Scientist: A tryptophan on a beta strand sits amid the site on our target, the Regulator of ribonuclease activity B domain-containing protein from Paracoccaceae. The binder is a nanobody, and numbering runs sequentially along each chain, with no antibody scheme.

The target is: MDLKQQKAETEQVFREIQSMESLPEKACINFQFVTDEPKADWDGFTEAAEAAGYTVEWYEADDEDDEDCLEITTGPVVLTFENLWAEEEKLTLMAAIYGFIADGWGFFEEE

The starting nanobody is: EVQLLESGGGEVQPGGSLRLSCAASGFTFSEYAMSWYRQAPGKQREWVSIILKSGGTRYAESVKGRFTISRDNAKNTLYLQMSSLRAEDTAVYYCARLDTFAFYGRRPPAFDYWGQGTLVTVKP

Structure prediction before any mutation:
Amino acid sequence: MDLKQQKAETEQVFREIQSMESLPEKACINFQFVTDEPKADWDGFTEAAEAAGYTVEWYEADDEDDEDCLEITTGPVVLTFENLWAEEEKLTLMAAIYGFIADGWGFFEEE
Amino acid sequence: EVQLLESGGGEVQPGGSLRLSCAASGFTFSEYAMSWYRQAPGKQREWVSIILKSGGTRYAESVKGRFTISRDNAKNTLYLQMSSLRAEDTAVYYCARLDTFAFYGRRPPAFDYWGQGTLVTVKP
């Protein structure tokens, strides 16, 4: 995995969204992780992420051609590129230990 | 009940055009970002385009310059104008309502609402 390329892509997309939308000061961030290997350690990743203070949800694909997904949600953070990337980098490195690959993110307003 | 009903699919020759529609009901359409996804046979579902509440748009690189997403909030309808169609555009196209107000990736969060899809076939 190429963290420099991933960071550049995240920054490009964040700035594009920021130019088109009035972003709230704070948001929760949902990160998606997928795996193409049945040997991925779902329990291990969940435990590590929960110990780090994240909420974790597992989603089974409802179609044979779709991937199962592990979703990780932050608490409210000040919504800047720097904070988004800090969370994304941390979780990307953690995911790799357990056989997962980062597959995107989205913002939610809390409440 | 939230409902999303896609239409406008069909067969087309390479280089042709189609316009997909997605009729939305059961929610305040203008308050949500809306998106198109597609799934080719034997492949994973992939993101095509998003239109934000503000009207801002983003496109997957594979469709930039050929597809245009739009919305008509008075008619509760999302559109995808497709032109310069290629064989690799053959897929079932899905409309989605997003709970996120901004999004990057191949798929929305699993709890989003999806339509039933409309098949687009571009002949070889």
């Amino acid at each position: 995995m190429d963290l420099k390329q991933q960071k550049a892509e995240t920054e490009q997309v964040f700035r594009e969204i920021q130019s088109m939308e009035s972003l709230p000061e704070k948001a929760c961030i949902n990160f998606q992780f997928v795996t193409d290997e049945p040997k991925a350690d779902w329990d291990g990743f969940t435990e590590a992420a929960e110990a780090a203070g994240y909420t974790v949800e597992w989603y089974e694909a409802d179609d044979e051609d779709d991937e199962d997904c592990l979703e990780i949600t932050t608490g409210p953070v000040v919504l800047t590129f720097e904070n988004l990337w800090a969370e994304e980098e941390k979780l990307t490195l953690m995911a790799a230990i357990y056989g997962f690959i980062a597959d995107g993110w989205g913002f939610f307003e809390e409440e | 009940e939230v409902q999303l009903l896609e239409s406008g699919g069909g067969e087309v020759q390479p280089g042709g055009s189609l316009r997909l529609s997605c009729a939305a009901s059961g929610f305040t359409f203008s308050e949500y970002a809306m998106s198109w996804y597609r799934q080719a046979p034997g492949k994973q579902r992939e993101w095509v385009s998003i239109i934000l509440k503000s009207g801002g748009t983003r496109y997957a690189e594979s469709v930039k310059g050929r597809f245009t997403i739009s919305r008509d909030n008075a008619k509760n309808t999302l559109y995808l104008q497709m032109s310069s169609l290629r064989a690799e555009d053959t897929a079932v196209y899905y409309c989605a309502r997003l709970d996120t107000f901004a999004f990057y990736g191949r798929r929305p969060p699993a709890f989003d609402y999806w339509g039933q899809g409309t098949l687009v076939t571009v002949k070889p």

How do they meet?

Colleague: Every structure and outcome here comes from computation, with nothing measured. The nanobody's CDR3 loop pairs backbone to backbone with that strand, at target Trp105 and Phe107. CDR2 lies against the target helix carrying Glu16 and Met20, while an acidic target loop meets both CDR3 and the framework.

Scientist: What does Arg58Lys in CDR2 do to the starting design?

Colleague: Predicted binding is far weaker. Arg58 rests against target Glu16 and Met20 and forms a salt bridge with the glutamate, whereas the lysine candidate cannot be placed reliably. Lysine keeps the charge, so arginine's reach or its flat guanidinium group probably matters.

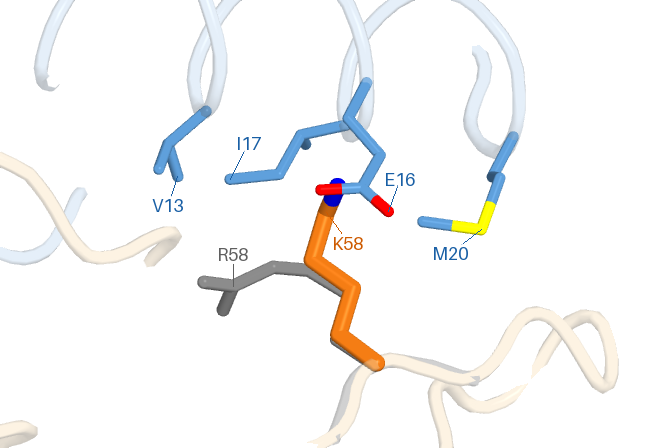
Arg58Lys is overlaid on the earlier pose, with the old side chain gray, the new one orange, and target Val13, Glu16, Ile17 and Met20 blue. Each close-up shows one of several predicted models, with close polar atoms joined by dashes; the text follows the consensus of the predictions, so the two can differ.

Scientist: And the same exchange in CDR3, Arg107Lys?

Colleague: It is expected to hurt. Binder Arg107 donates a hydrogen bond to the backbone of target Glu67, and with lysine no dependable pose emerges. The shorter side chain may struggle to make that bond.

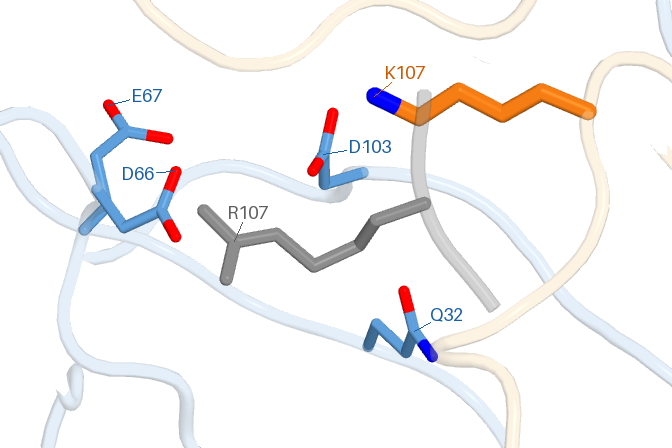
Arg107Lys is overlaid on the earlier pose near target Gln32, Asp66, Glu67 and Asp103.

Scientist: What about Ala102Ile with Ala110Tyr, both in CDR3?

Colleague: Computed binding is about the same, so the start remains the incumbent. Ile102 keeps the backbone pairing with target Phe107 but loses Ile17. Tyr110 still touches target Tyr59 but loses a backbone hydrogen bond to Glu71. The extra bulk brings no evident net gain.

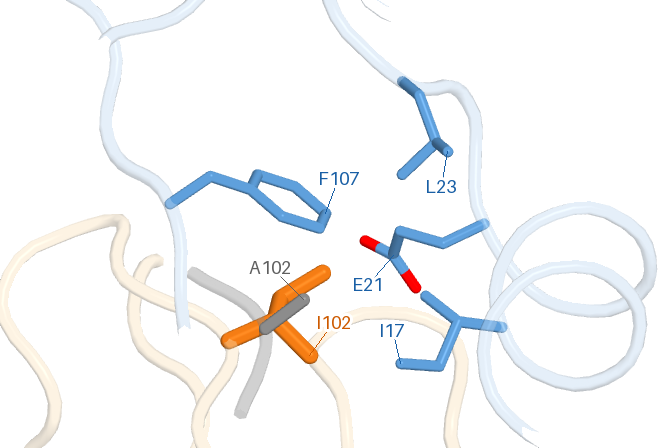
Ala102Ile is shown with target Ile17, Glu21, Leu23 and Phe107.

Scientist: How does an aromatic ring fare in CDR2, with Arg58Phe?

Colleague: That candidate is much less likely to bind, by the model, and its placement is uncertain. Phenylalanine cannot form the salt bridge to target Glu16. Together with the lysine result, this suggests that the position needs both arginine's charge and its shape.

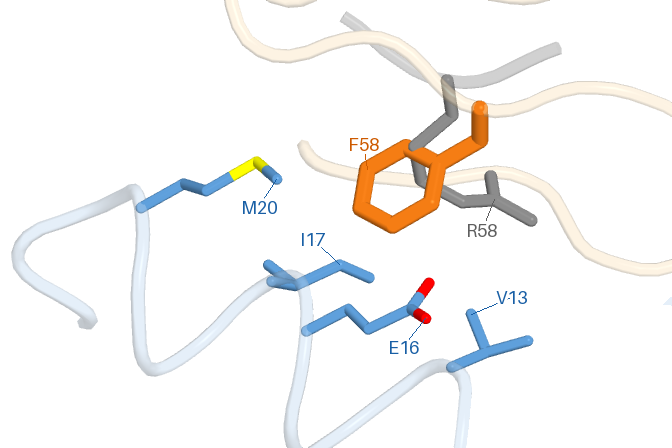
Arg58Phe appears beside target Val13, Glu16, Ile17 and Met20.

Scientist: What happens with Arg106Lys in CDR3?

Colleague: The predicted effect is neutral, and arginine stays. Its salt bridges to target Glu67 and Asp103 give way to simple contact with Asp103. Perhaps a positive charge near this acidic patch is enough.

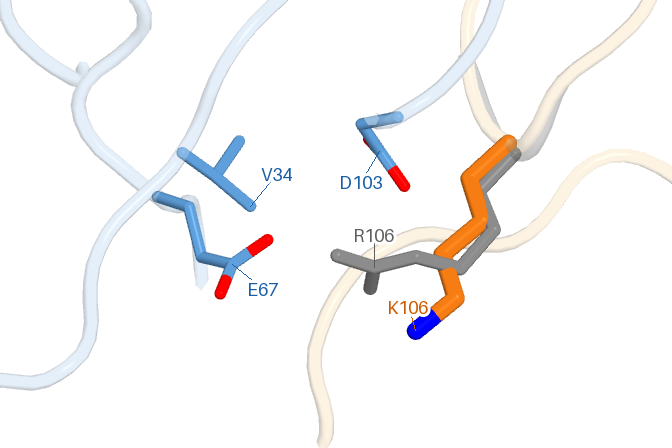
Arg106Lys is drawn with target Val34, Glu67 and Asp103.

Scientist: And Phe101Ile, also in CDR3?

Colleague: Predicted binding is stronger, making this the incumbent. Isoleucine keeps the backbone bond to target Phe107 and the packing against Pro24, Phe107 and Phe108, while giving up Ala27, Leu79 and Glu109. Binder Thr100 also loosens its contact with the strand. Those losses don't explain the gain, though a beta-branched residue may favor the extended backbone that strand pairing needs.

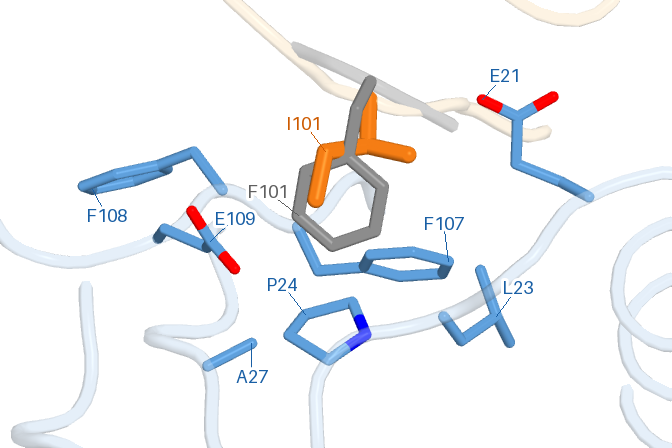
Phe101Ile is shown among target residues including Pro24, Ala27, Phe107 and Phe108.

Scientist: With Ile101 in place, what does its neighbor's substitution Thr100Trp do?

Colleague: Computed binding hardly moves, so it isn't kept. Threonine only grazes target Phe107 and Phe108, while tryptophan lies against both, plus Asn30 and Gly106. However, binder Pro108 loses its backbone hydrogen bond to target Gln32, which may offset the added packing.

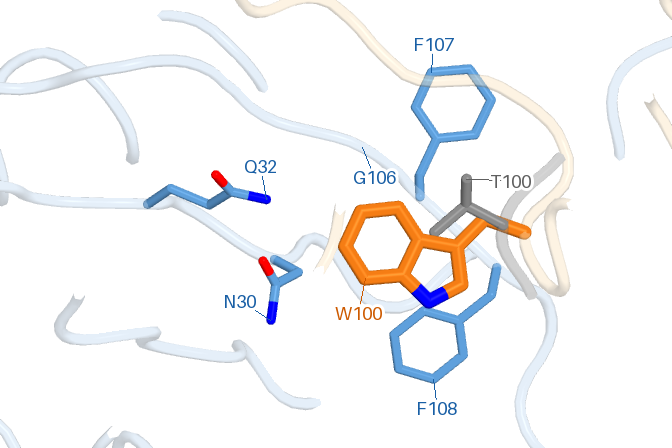
Thr100Trp appears with target Asn30, Gln32, Gly106, Phe107 and Phe108.

Scientist: And Thr100Phe at the same spot?

Colleague: It is expected to help and is carried forward. Phenylalanine covers the same target residues as tryptophan without costing the Gln32 bond, and binder Phe103 now settles against target Trp105. The smaller ring seems to fill the space with less disturbance to the loop.

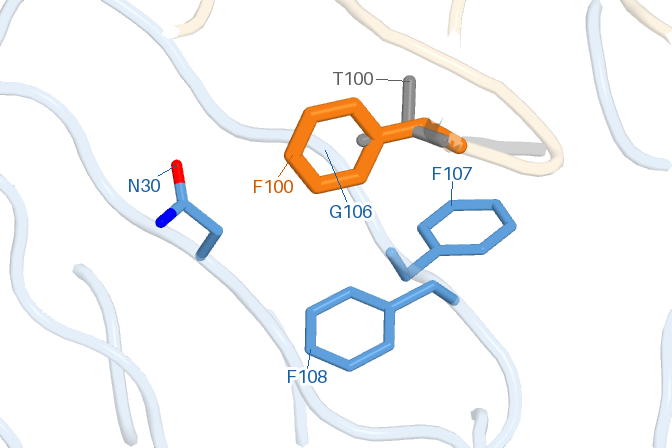
Thr100Phe is drawn with target Asn30, Gly106, Phe107 and Phe108.

Scientist: Further along CDR3, how does Phe103Trp compare?

Colleague: Predicted binding is essentially unchanged, and the incumbent stands. Phenylalanine contacts target Gln32 and Trp105, and tryptophan adds Asn30 and Gly106. Covering more surface is evidently not sufficient here.

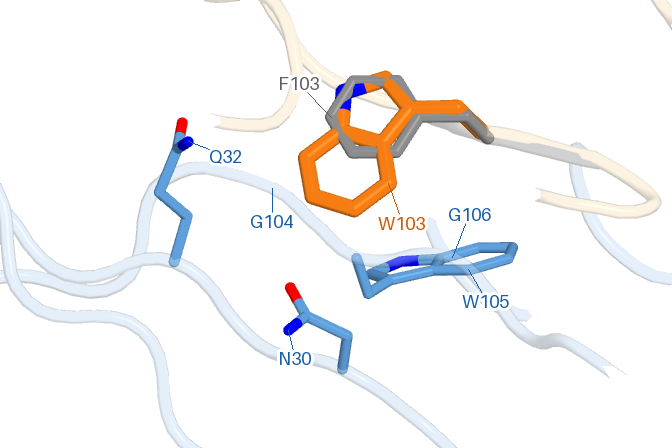
Phe103Trp is shown with target Asn30, Gln32, Gly104, Trp105 and Gly106.

Scientist: What does Arg58Lys do in this incumbent?

Colleague: Computed binding goes down sharply. Here the arginine lies along target Val13, Glu16 and Met20 with its salt bridge intact, and lysine again leaves no trustworthy pose. The altered CDR3 apparently cannot make up for that grip on the helix.

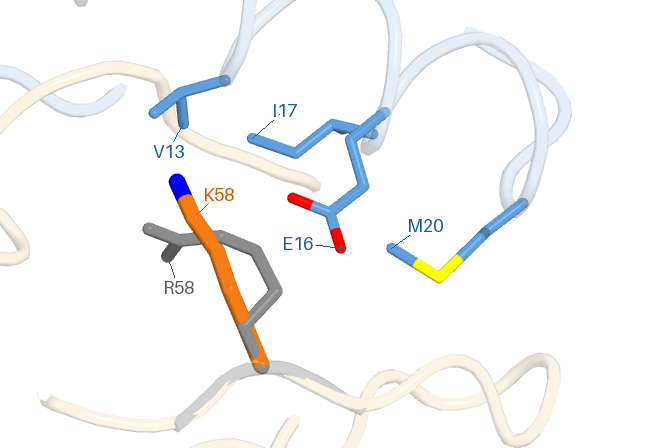
Arg58Lys is overlaid on the earlier pose beside target Val13, Glu16, Ile17 and Met20.

Scientist: Staying in CDR2, what about Lys53His?

Colleague: The predicted effect is negative. Either side chain merely brushes target Glu21, but neighboring binder Ser54 loses its backbone hydrogen bond to that glutamate. That loss may be the cause, even though framework Arg45 gains salt bridges to target Asp63 and Asp66.

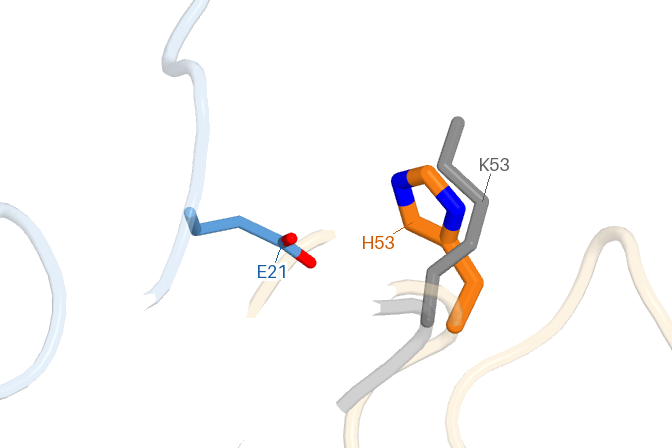
Lys53His appears next to target Glu21.

Scientist: Back in CDR3, how does Ile101Leu fare?

Colleague: Predicted binding is weaker. Leucine retains isoleucine's contacts and adds target Glu109, so the contacts offer no explanation. Like the original phenylalanine, though, it lacks beta branching, which fits the idea that backbone preference matters at this position.

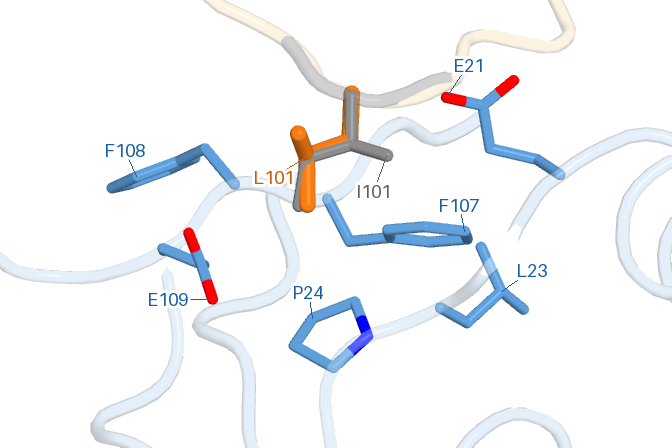
Ile101Leu is shown among target residues including Pro24, Phe107, Phe108 and Glu109.

Scientist: Suppose CDR3 takes Phe100Asn and Phe103Arg together?

Colleague: The pair is expected to hurt badly, and the nanobody has no reliable placement. Both rings lay over the target's sheet, one by Phe107 and Phe108, the other by Gln32 and Trp105. Polar replacements probably forfeit that packing, but neither substitution can be singled out.

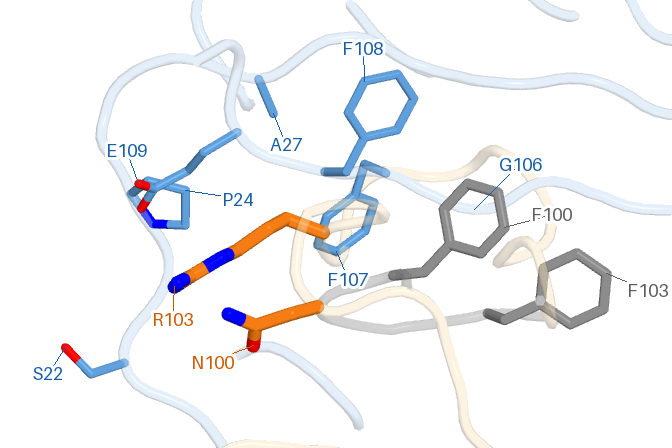
Phe100Asn and Phe103Arg are overlaid on the earlier pose, with target residues including Pro24, Gly106, Phe107 and Phe108.

Scientist: What about Arg58Lys in CDR2 combined with Phe103Tyr in CDR3?

Colleague: By the model, this candidate is far less likely to bind. Its pose is too uncertain to say what becomes of the helix contacts or the packing on target Trp105. Arg58Lys does comparable damage alone, so we learn little about the tyrosine.

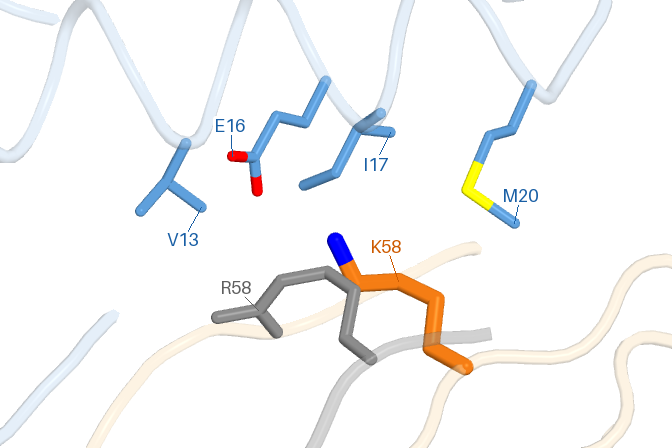
Arg58Lys is drawn with target Val13, Glu16, Ile17 and Met20.

Scientist: And Phe103Tyr with Gly56Asp in CDR2?

Colleague: The predicted effect is strongly negative, again with no credible pose. Binder Gly56 sits just within reach of target Met20, so aspartate might crowd the helix or be repelled by nearby glutamates. Alternatively, tyrosine's hydroxyl might fit poorly by target Gln32 and Trp105. This candidate can't separate those possibilities.

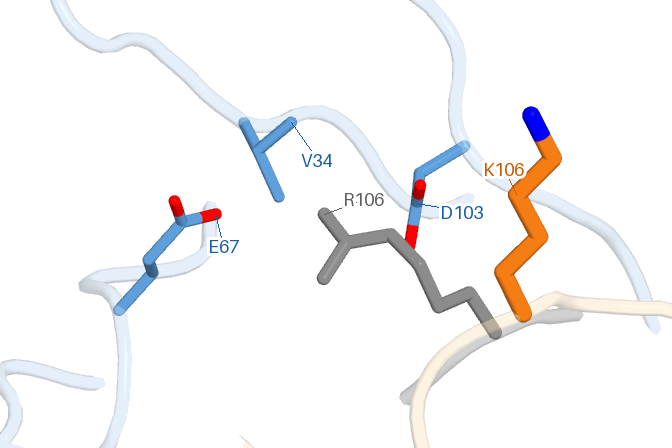
Arg106Lys is shown with target Val34, Glu67 and Asp103.

Scientist: That substitution, Arg106Lys in CDR3, belongs just before the Gly56Asp pair in the series. How does it fare on this incumbent?

Colleague: Computed binding stays level, and arginine is retained. The salt bridges to target Glu67 and Asp103 disappear and lysine only skims Asp103, while binder Arg107 gains contact with that aspartate. Those bridges again look dispensable, unlike whatever Gly56Asp with Phe103Tyr disturbs.

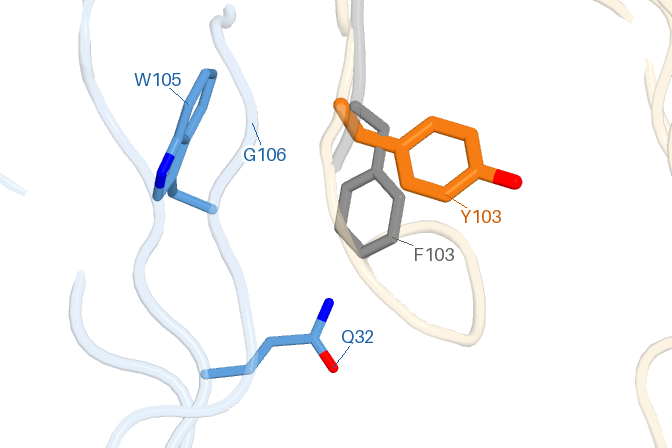
Phe103Tyr appears with target Gln32, Trp105 and Gly106.

Scientist: What does Asp99Leu do, near the start of CDR3?

Colleague: Predicted binding is much weaker. Leucine presses against target Phe108, which aspartate hardly reaches, and framework Gln39 gains a hydrogen bond to target Asp63. But binder Phe103 loses its packing on target Trp105, as binder Tyr104 does on target Glu9. The aspartate may help hold the loop in shape.

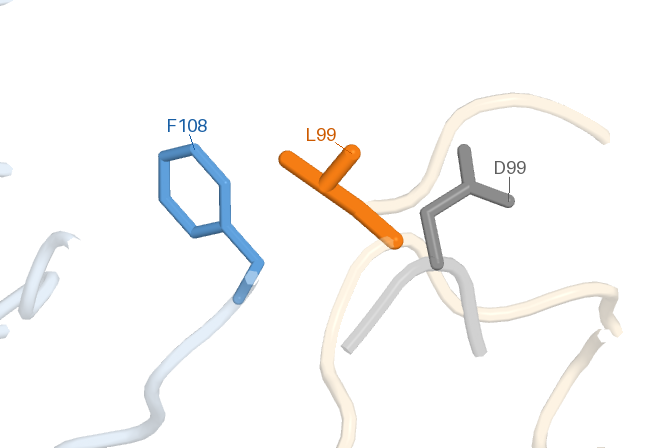
Asp99Leu is shown beside target Phe108.

Scientist: How about Phe103Trp with Phe111His, both in CDR3?

Colleague: Computed binding goes up, and both substitutions are kept. Trp103 extends the packing from target Gln32 and Trp105 to Asn30, Gly104 and Gly106. His111 forms a hydrogen bond with target Tyr59, where phenylalanine only grazed Glu57 and Tyr59. Since Phe103Trp alone is neutral, histidine seems to make the difference, either by itself or together with the tryptophan.

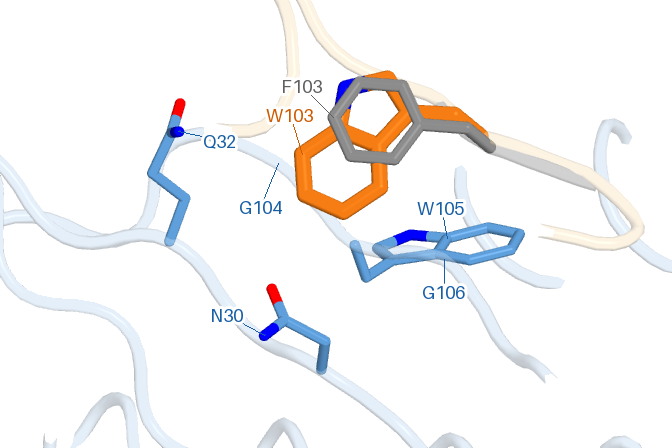
Phe103Trp is drawn with target Asn30, Gln32, Gly104, Trp105 and Gly106.

Scientist: Which candidate ranks highest overall?

Colleague: That one, carrying Thr100Phe, Phe101Ile, Phe103Trp and Phe111His. Its predicted binding is far stronger than the start's, and its interface is modelled with confidence.

Its sequence is: EVQLLESGGGEVQPGGSLRLSCAASGFTFSEYAMSWYRQAPGKQREWVSIILKSGGTRYAESVKGRFTISRDNAKNTLYLQMSSLRAEDTAVYYCARLDFIAWYGRRPPAHDYWGQGTLVTVKP

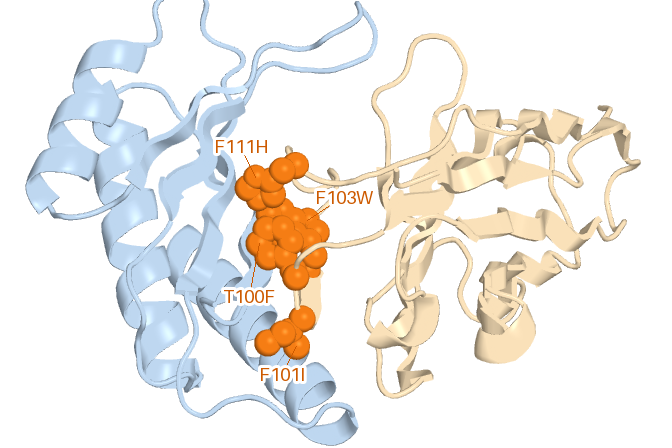
The whole final complex shows the target in pale blue and the binder in pale orange, with side chains that differ from the start as orange spheres.

Scientist: So what does this target want from a binder?

Colleague: The predictions favor a CDR3 whose residues 101, 102 and 104 pair with the target backbone at Phe107 and Trp105. Along that stretch of the binder, they favor phenylalanine at 100, beta-branched isoleucine at 101 and phenylalanine or tryptophan at 103, with alanine sufficient at 102. Alongside Trp103, they favor histidine at 111, within hydrogen-bonding reach of target Tyr59.

They also favor binder Arg58 against the helix at target Glu16, Ser54 bonded to target Glu21, and Arg107 reaching the backbone of target Glu67. Binder position 106 accepts either arginine or lysine.

They argue against replacing the binder's Arg58, putting histidine at 53 or leucine at 99, making 100 and 103 polar together, or combining Asp56 with Tyr103. Added contacts alone are a poor guide, especially when the rest of the loop gives some up in exchange.